# Designing a nanobody against a DUF5348 protein

The target is a DUF5348 domain-containing protein from Ktedonobacterales.

Target sequence: MRKRVREGILIRDENKRYCLHELGVPLERALTFTSGYSAEIWLNREWIAGCIEGDGQDYWFFVEGGRRFLLPEHMKARYTELH

Starting nanobody, numbered sequentially along the chain: QVQLQESGGGLVQAGGSLRLSCAVSGSISNIIVMDWYRQAPGKQRELVASLADDGDTAYADSVKGRFTITRDNAKNTVYLQMNSLKPEDTAVYYCHALKLRGGGSYGFNRYWGQGTQVTVSS

Computed backbone of the complex, before any changes:
Amino acid sequence: MRKRVREGILIRDENKRYCLHELGVPLERALTFTSGYSAEIWLNREWIAGCIEGDGQDYWFFVEGGRRFLLPEHMKARYTELH
Amino acid sequence: QVQLQESGGGLVQAGGSLRLSCAVSGSISNIIVMDWYRQAPGKQRELVASLADDGDTAYADSVKGRFTITRDNAKNTVYLQMNSLKPEDTAVYYCHALKLRGGGSYGFNRYWGQGTQVTVSS
Repeated sequence: MRKRVREGILIRDENKRYCLHELGVPLERALTFTSGYSAEIWLNREWIAGCIEGDGQDYWFFVEGGRRFLLPEHMKARYTELH
Repeated sequence: QVQLQESGGGLVQAGGSLRLSCAVSGSISNIIVMDWYRQAPGKQRELVASLADDGDTAYADSVKGRFTITRDNAKNTVYLQMNSLKPEDTAVYYCHALKLRGGGSYGFNRYWGQGTQVTVSS
């Protein structure tokens, strides 16, 4: 199995869902995150691993140790997928 | 609310060079990416080059090493330098901007220029 890292900017669509906008990739092909996705967010000069969960109104990013915060807009993120 | 105007297109021989310009005006805050797209007759529009607000760039495989996207912030203008042009580069080239909505609204807007024709002859 091969791993592929997709890196981009989190942008929020009109339905309040988060898409991963990868530079050089048309928006029509952007990954849309839903509940249960594991991803990393670039924060304070480090990649922070966590899980994305929706609550019906907003999306949250859950980090190890019980911390959580609203998934930010215009933040670098990456997603590792298996082929 | 964002206006994009392309210029610099024209007829050029294969192996030649052109520089396209995209003048950006209007409400330009929160534009996070400027792109060049192209569309040849009978084909779908394709993304050619992208420039992020942090300076990162990306290119389609078909133009890597030949095309360069740059920005002059003082002039609010984005350029596409096209070198080693081939007949298959013949297309209408469109400037595109991706702008995030602000002020409590979610989502984004896409803005397009009117296009400029590039024709590469043998």

All structures and binding outcomes here are computed predictions, and none has been measured.

## The CDR loops and the target's strands

Step 1. What happens when the nanobody takes D53L+Y106L, in CDR2 and CDR3?

Result: The variant underperforms the starting design in silico. In that design, binder Y106 hydrogen-bonds to target R12 and lies against R12 and K16, while binder D53 has no lasting contact. Leucine lacks both the hydroxyl and the flat ring that suit such long, charged side chains. That may be the cost, but the variant cannot be placed reliably and either mutation could be responsible.

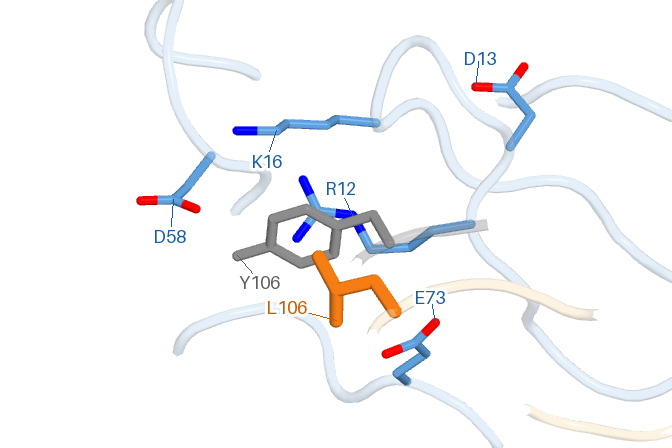
Y106L near target R12, D13, K16 and E73, with the old side chain gray, the new one orange and target residues blue. Each close-up shows one of several predicted models, with close polar atoms joined by dashes; some don't hold up in repeat predictions, and the text doesn't count them.

Step 2. How does I32T+D53E, in CDR1 and CDR2, fare?

Result: It underperforms the current lead, still the starting design, by a wide margin in silico. Binder I32 only grazes target I11, and glutamate keeps the charge of D53 while lengthening it. These sparse contacts do not explain why the model loses a dependable binding mode.

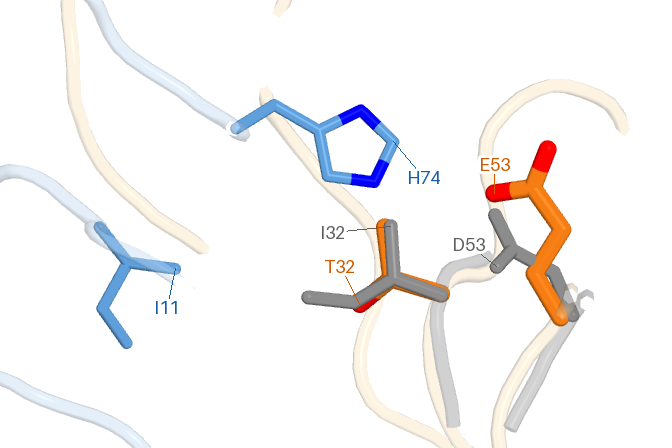
I32T+D53E laid onto the lead's pose, with target I11 and H74.

Step 3. What comes of L100W+G107M, both in CDR3?

Result: In silico, the pair falls far below the current lead. Binder L100 rests against target I11 and H74, and binder G107 makes a backbone-to-backbone hydrogen bond with target R12. Both replacements add bulk where the chains come close, so crowding could explain why no clear pose emerges.

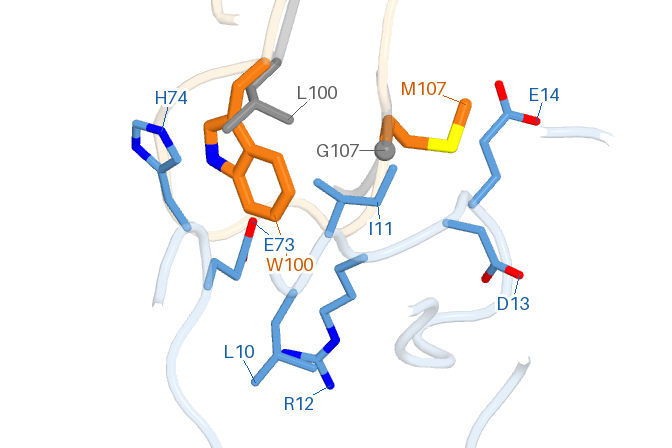
L100W+G107M laid onto the lead's pose, with target residues including I11, R12 and H74.

Step 4. And if the mutations are I32T+Y106Q?

Result: This design also badly underperforms the current lead in silico. Glutamine can form hydrogen bonds, but it lacks the ring that binder Y106 sets against target R12 and K16. With the pose uncertain and I32T shared with step 2, the CDR1 mutation is just as much a suspect.

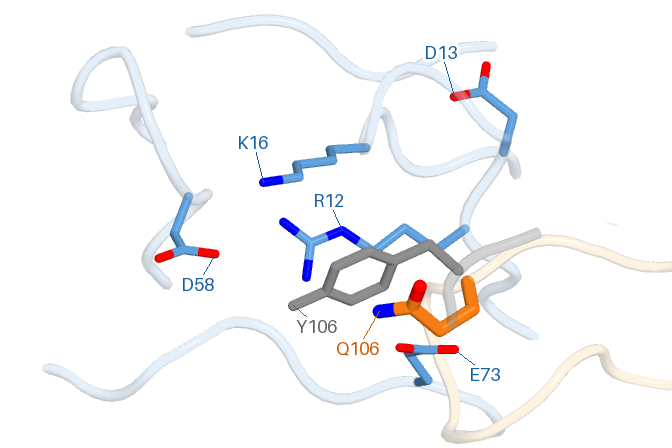
Y106Q laid onto the lead's pose, with target R12, D13, K16 and E73 among the residues drawn.

Step 5. Where does I32N+V33H, a pair of CDR1 neighbors, leave the design?

Result: It lands far behind the current lead in silico. Binder V33 nestles against target H21 and L23, beside the light touch of binder I32 on target I11. Both mutations make a greasy patch more polar, and histidine also needs more room. Either effect might be why the docking becomes unreliable.

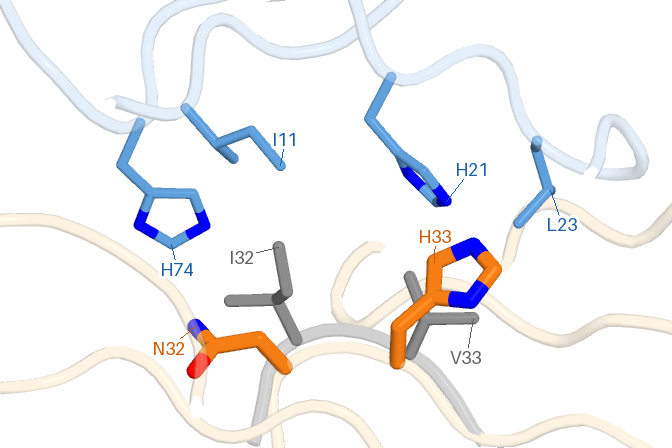
V33H+I32N laid onto the lead's pose, with target I11, H21, L23 and H74.

Step 6. What about V33L+F108L, in CDR1 and CDR3?

Result: The variant strongly underperforms the current lead in silico. Binder F108 spans target I11, D13 and L27, and leucine offers less surface there. At binder position 33, leucine is larger than the valine that meets target H21 and L23. No trustworthy complex is predicted although both positions stay hydrophobic, which suggests that shape matters too.

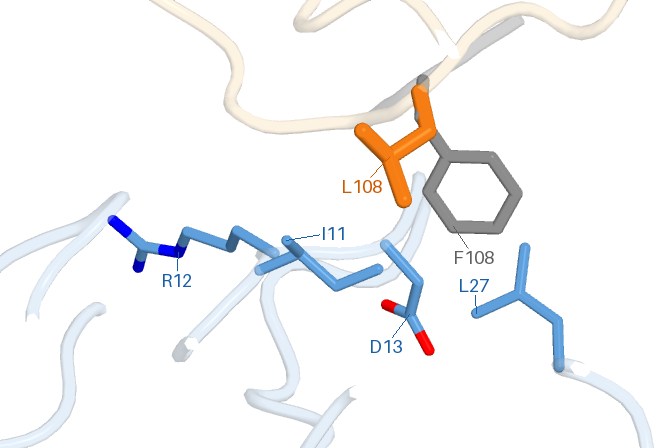
F108L laid onto the lead's pose, with target I11, R12, D13 and L27.

Step 7. How does the nanobody respond to D53S+L98P?

Result: It drops well below the current lead in silico. Binder L98, near the start of CDR3, contacts target H21 and L27. Proline shortens that reach, removes a backbone NH and could redirect the loop. The model settles on no pose, and the loss of binder D53's charge may also contribute.

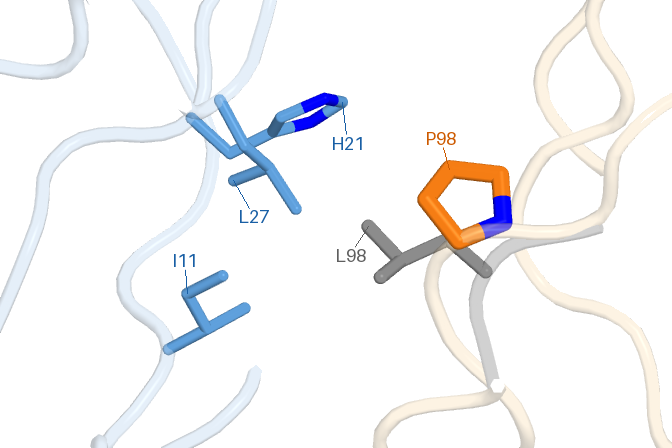
L98P laid onto the lead's pose, with target I11, H21 and L27.

## In and around CDR2

Step 8. What does S29F+L51M, in CDR1 and CDR2, do?

Result: It outperforms the current lead in silico and takes its place. Binder position 29 has no persistent target contact before or after, and position 51 only brushes target L23 with either side chain.

The changes appear elsewhere. Binder D53 gains a hydrogen bond to target H74, and binder D54 and D56 form salt bridges with target K76. Meanwhile, binder V33 loses target H21, binder L98 loses target L27, and binder Y106 loses its hydrogen bond to target R12. The mutations may act indirectly, shifting the loops so that acidic CDR2 meets a positive partner.

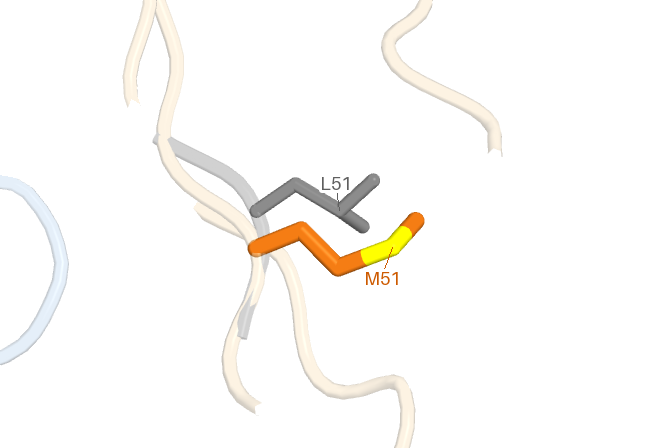
L51M, with no target residue close enough to be drawn.

Step 9. Starting from this lead, what follows from M51L+G103R?

Result: The variant performs about level with the current lead in silico, and neither mutation is kept. Restored binder L51 skims target L23 as methionine does, and CDR3 position 103 has no stable target contact as glycine or arginine. This hints that S29F matters more than L51M in step 8, although G103R could be masking a loss.

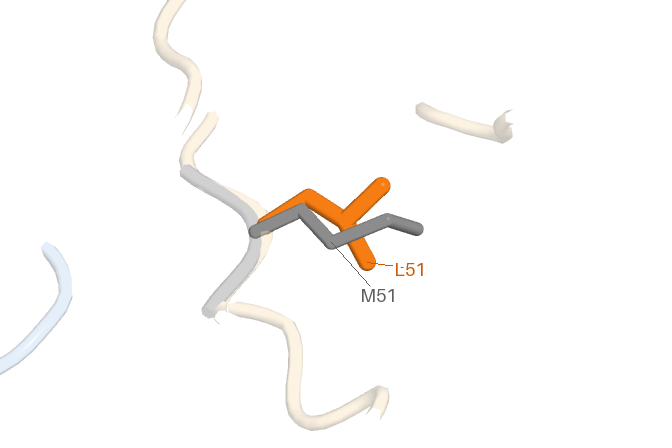
M51L, with no target residue near enough to show.

Step 10. How do the CDR2 mutations S50P+D54N turn out?

Result: Together they underperform the current lead heavily in silico. In the lead, binder S50 sits against target L23 and hydrogen-bonds to the backbone of target G24, while binder D54 pairs with target K76. Proline cannot donate a hydrogen bond, and neutral asparagine cannot form a salt bridge. Either loss could underlie the unresolved pose.

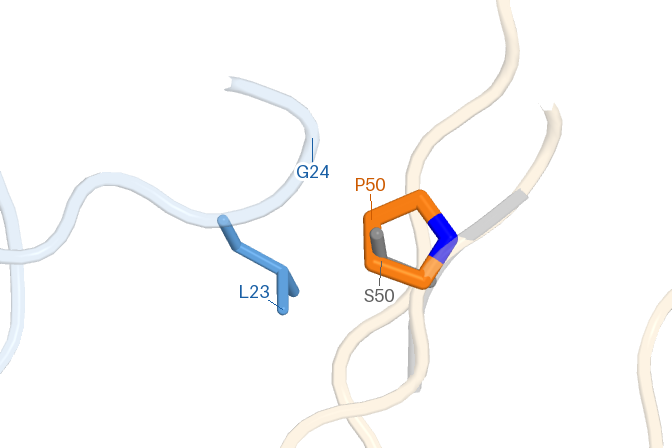
S50P laid onto the lead's pose, with target L23 and G24.

## CDR3 and the patch around target L23

Step 11. What is the effect of F108W+N109D in CDR3?

Result: This pair outperforms the current lead by a large margin in silico and becomes the new lead. Binder W108 keeps phenylalanine's contacts with target I11, D13 and L27, and extends to R12 and C19. Binder L98 regains target L27, while the salt bridge from binder D54 to target K76 and a contact from binder Y106 to target E14 disappear.

Tryptophan's broader ring plausibly fills this partly hydrophobic surface better. Binder position 109 makes no regular target contact in either form, but N109D is never tested separately, so the gain belongs to the pair.

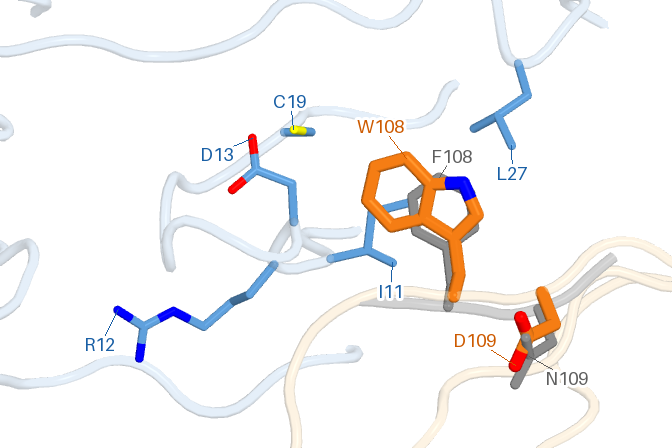
F108W+N109D with target I11, R12, D13, C19 and L27.

Step 12. What happens with S50I+D53N in CDR2?

Result: In silico, the design underperforms the current lead severely. Isoleucine might seem a good neighbor for target L23, but it is bulkier than binder S50 and has no hydroxyl to offer the backbone of target G24. Asparagine could alter the hydrogen bond from binder D53 to target H74. The predicted complex is too uncertain to separate these effects.

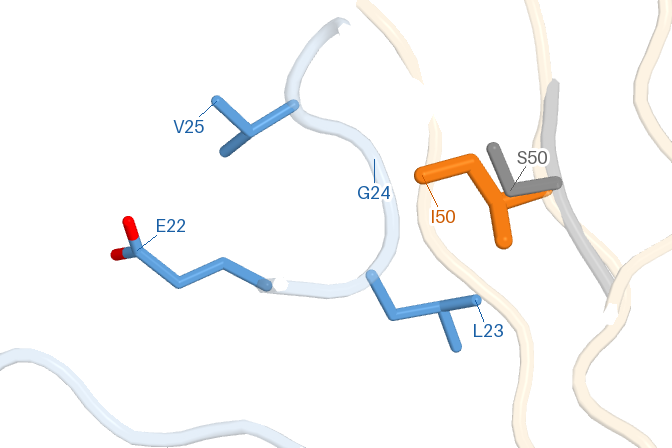
S50I laid onto the lead's pose, with target E22, L23, G24 and V25.

Step 13. Where does L100Y+Y106N, in CDR3, rank?

Result: It trails the current lead by a long way in silico, with no credible pose. In this lead, binder L100 contacts target I11 and E73, and binder Y106 again hydrogen-bonds to target R12 while lying along R12 and K16. A ring may be too large at position 100, as in step 3, and asparagine may be too short to cover for tyrosine at 106.

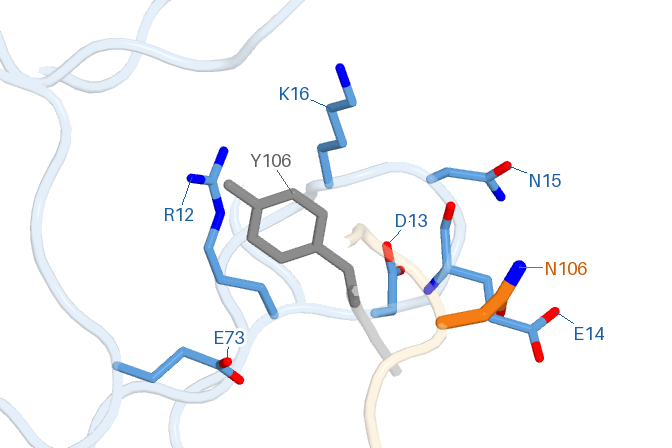
Y106N laid onto the lead's pose, with target R12, E14 and K16 among the residues drawn.

Step 14. What do we get from S50T+A52Y in CDR2?

Result: The variant greatly underperforms the current lead in silico. Binder S50 and A52 are both small and both meet target L23. Threonine retains a hydroxyl but adds a methyl group, and tyrosine adds a whole ring. The model cannot place the variant with confidence, perhaps because L23 no longer has room.

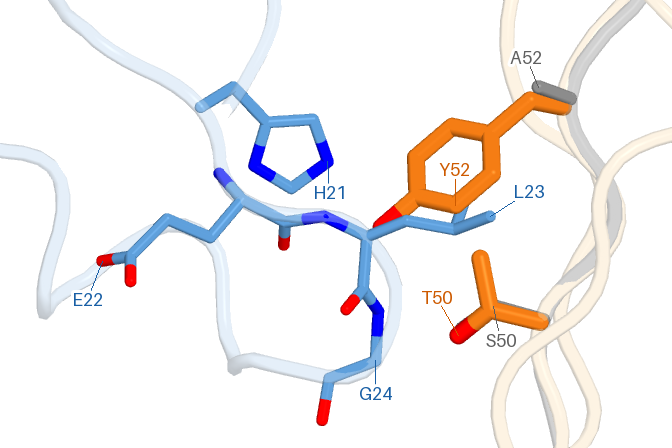
A52Y+S50T laid onto the lead's pose, with target H21, E22, L23 and G24.

Step 15. And S50Y+G107W, in CDR2 and CDR3?

Result: This combination ends up far beneath the current lead in silico. Binder S50 approaches the backbone of target G24, and binder G107 bonds to that of target R12. Large rings could hold the chains apart at either site, leaving the pose undefined. Every replacement tried at these positions is larger than the original, though none is tested alone.

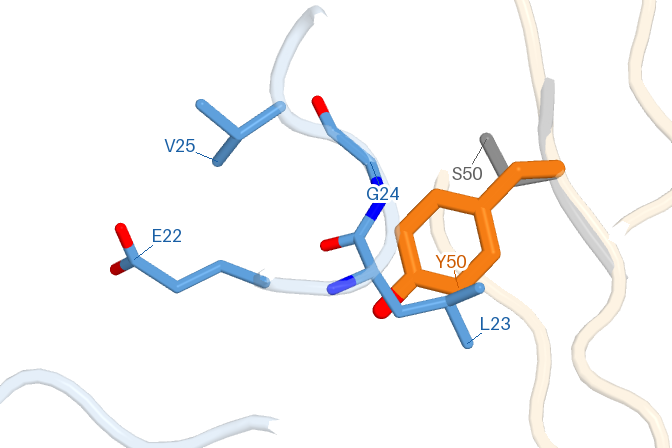
S50Y laid onto the lead's pose, with target E22, L23, G24 and V25.

Step 16. How does V33W+Y106E, in CDR1 and CDR3, compare?

Result: It underperforms the current lead sharply in silico, without a convincing docked arrangement. Tryptophan may overfill the space where binder V33 meets target L23. Glutamate could in principle pair with target R12 or K16, but it gives up the ring of binder Y106, and any benefit from its charge does not rescue this pair.

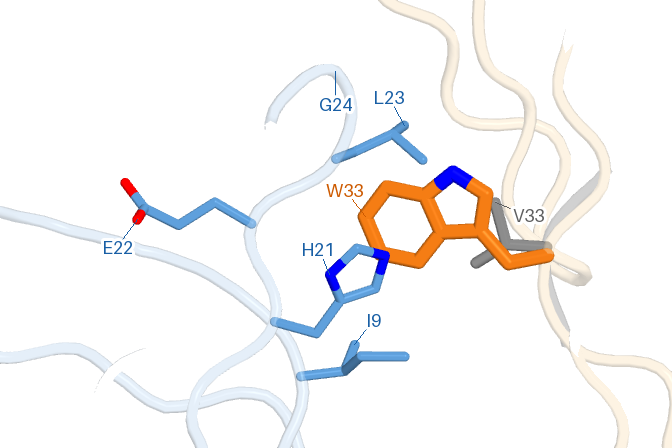
V33W laid onto the lead's pose, with target residues including I9, H21 and L23.

Step 17. What does L100Y+W108A do in CDR3?

Result: The design falls far short of the current lead in silico. Alanine removes the ring that binder W108 spreads over target I11, R12, D13, C19 and L27, while tyrosine may crowd binder position 100 against target I11 and E73. The pose is again doubtful, and L100Y also features in step 13, so W108A cannot take all the blame.

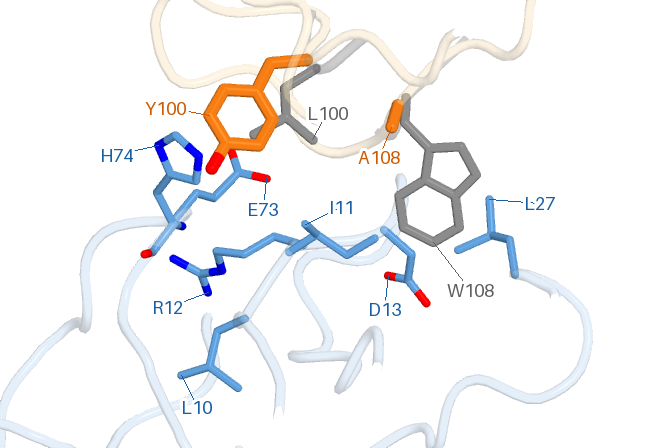
W108A+L100Y laid onto the lead's pose, with target residues including I11, D13, L27 and E73.

## The interface as a whole

The best design is the lead from step 11, carrying S29F+L51M+F108W+N109D. It far outperforms the starting nanobody in silico, and its interface is predicted with confidence.

Final sequence: QVQLQESGGGLVQAGGSLRLSCAVSGSIFNIIVMDWYRQAPGKQRELVASMADDGDTAYADSVKGRFTITRDNAKNTVYLQMNSLKPEDTAVYYCHALKLRGGGSYGWDRYWGQGTQVTVSS

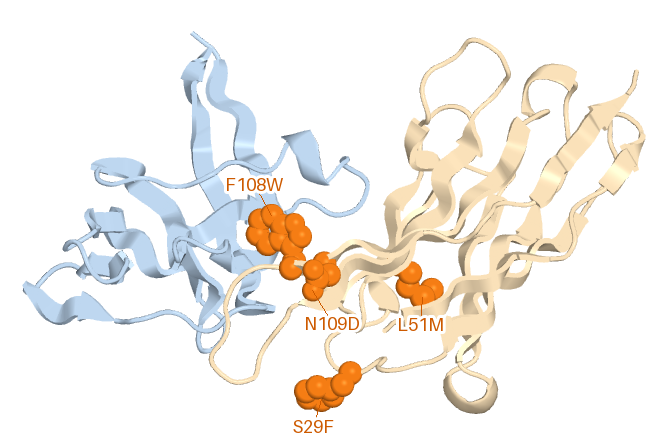
The final complex, with the target pale blue, the binder pale orange and side chains that differ from the start as orange spheres.

What does this target want from a binder? Since all mutations come in pairs, the preferences at single positions are inferences.

Over target I11, C19, H21 and L27, the predictions favor a broad aromatic at binder position 108, best of all tryptophan among those tried, with leucines at 98 and 100. Along target R12 and K16, they favor binder Y106 for its ring and hydroxyl, and G107 for a close backbone approach. Salt bridges from binder R101 to target E14 and binder R110 to target E28 flank this patch, though neither arginine is varied.

Around target L23, the predictions favor compact side chains: binder V33, S50 and A52, with S50 hydrogen-bonding to target G24. Binder A58 and framework L47, both untested, extend the contact along target L23 to P26. Binder I32 and D53 meet target H74 and appear worth keeping, and the best design also retains F29 and D109 away from direct contact.

The predictions argue against added bulk at binder positions 33, 50, 52, 100 and 107, proline at 50 or 98, polar replacements at 32, and removing the aromatic ring at 106 or 108.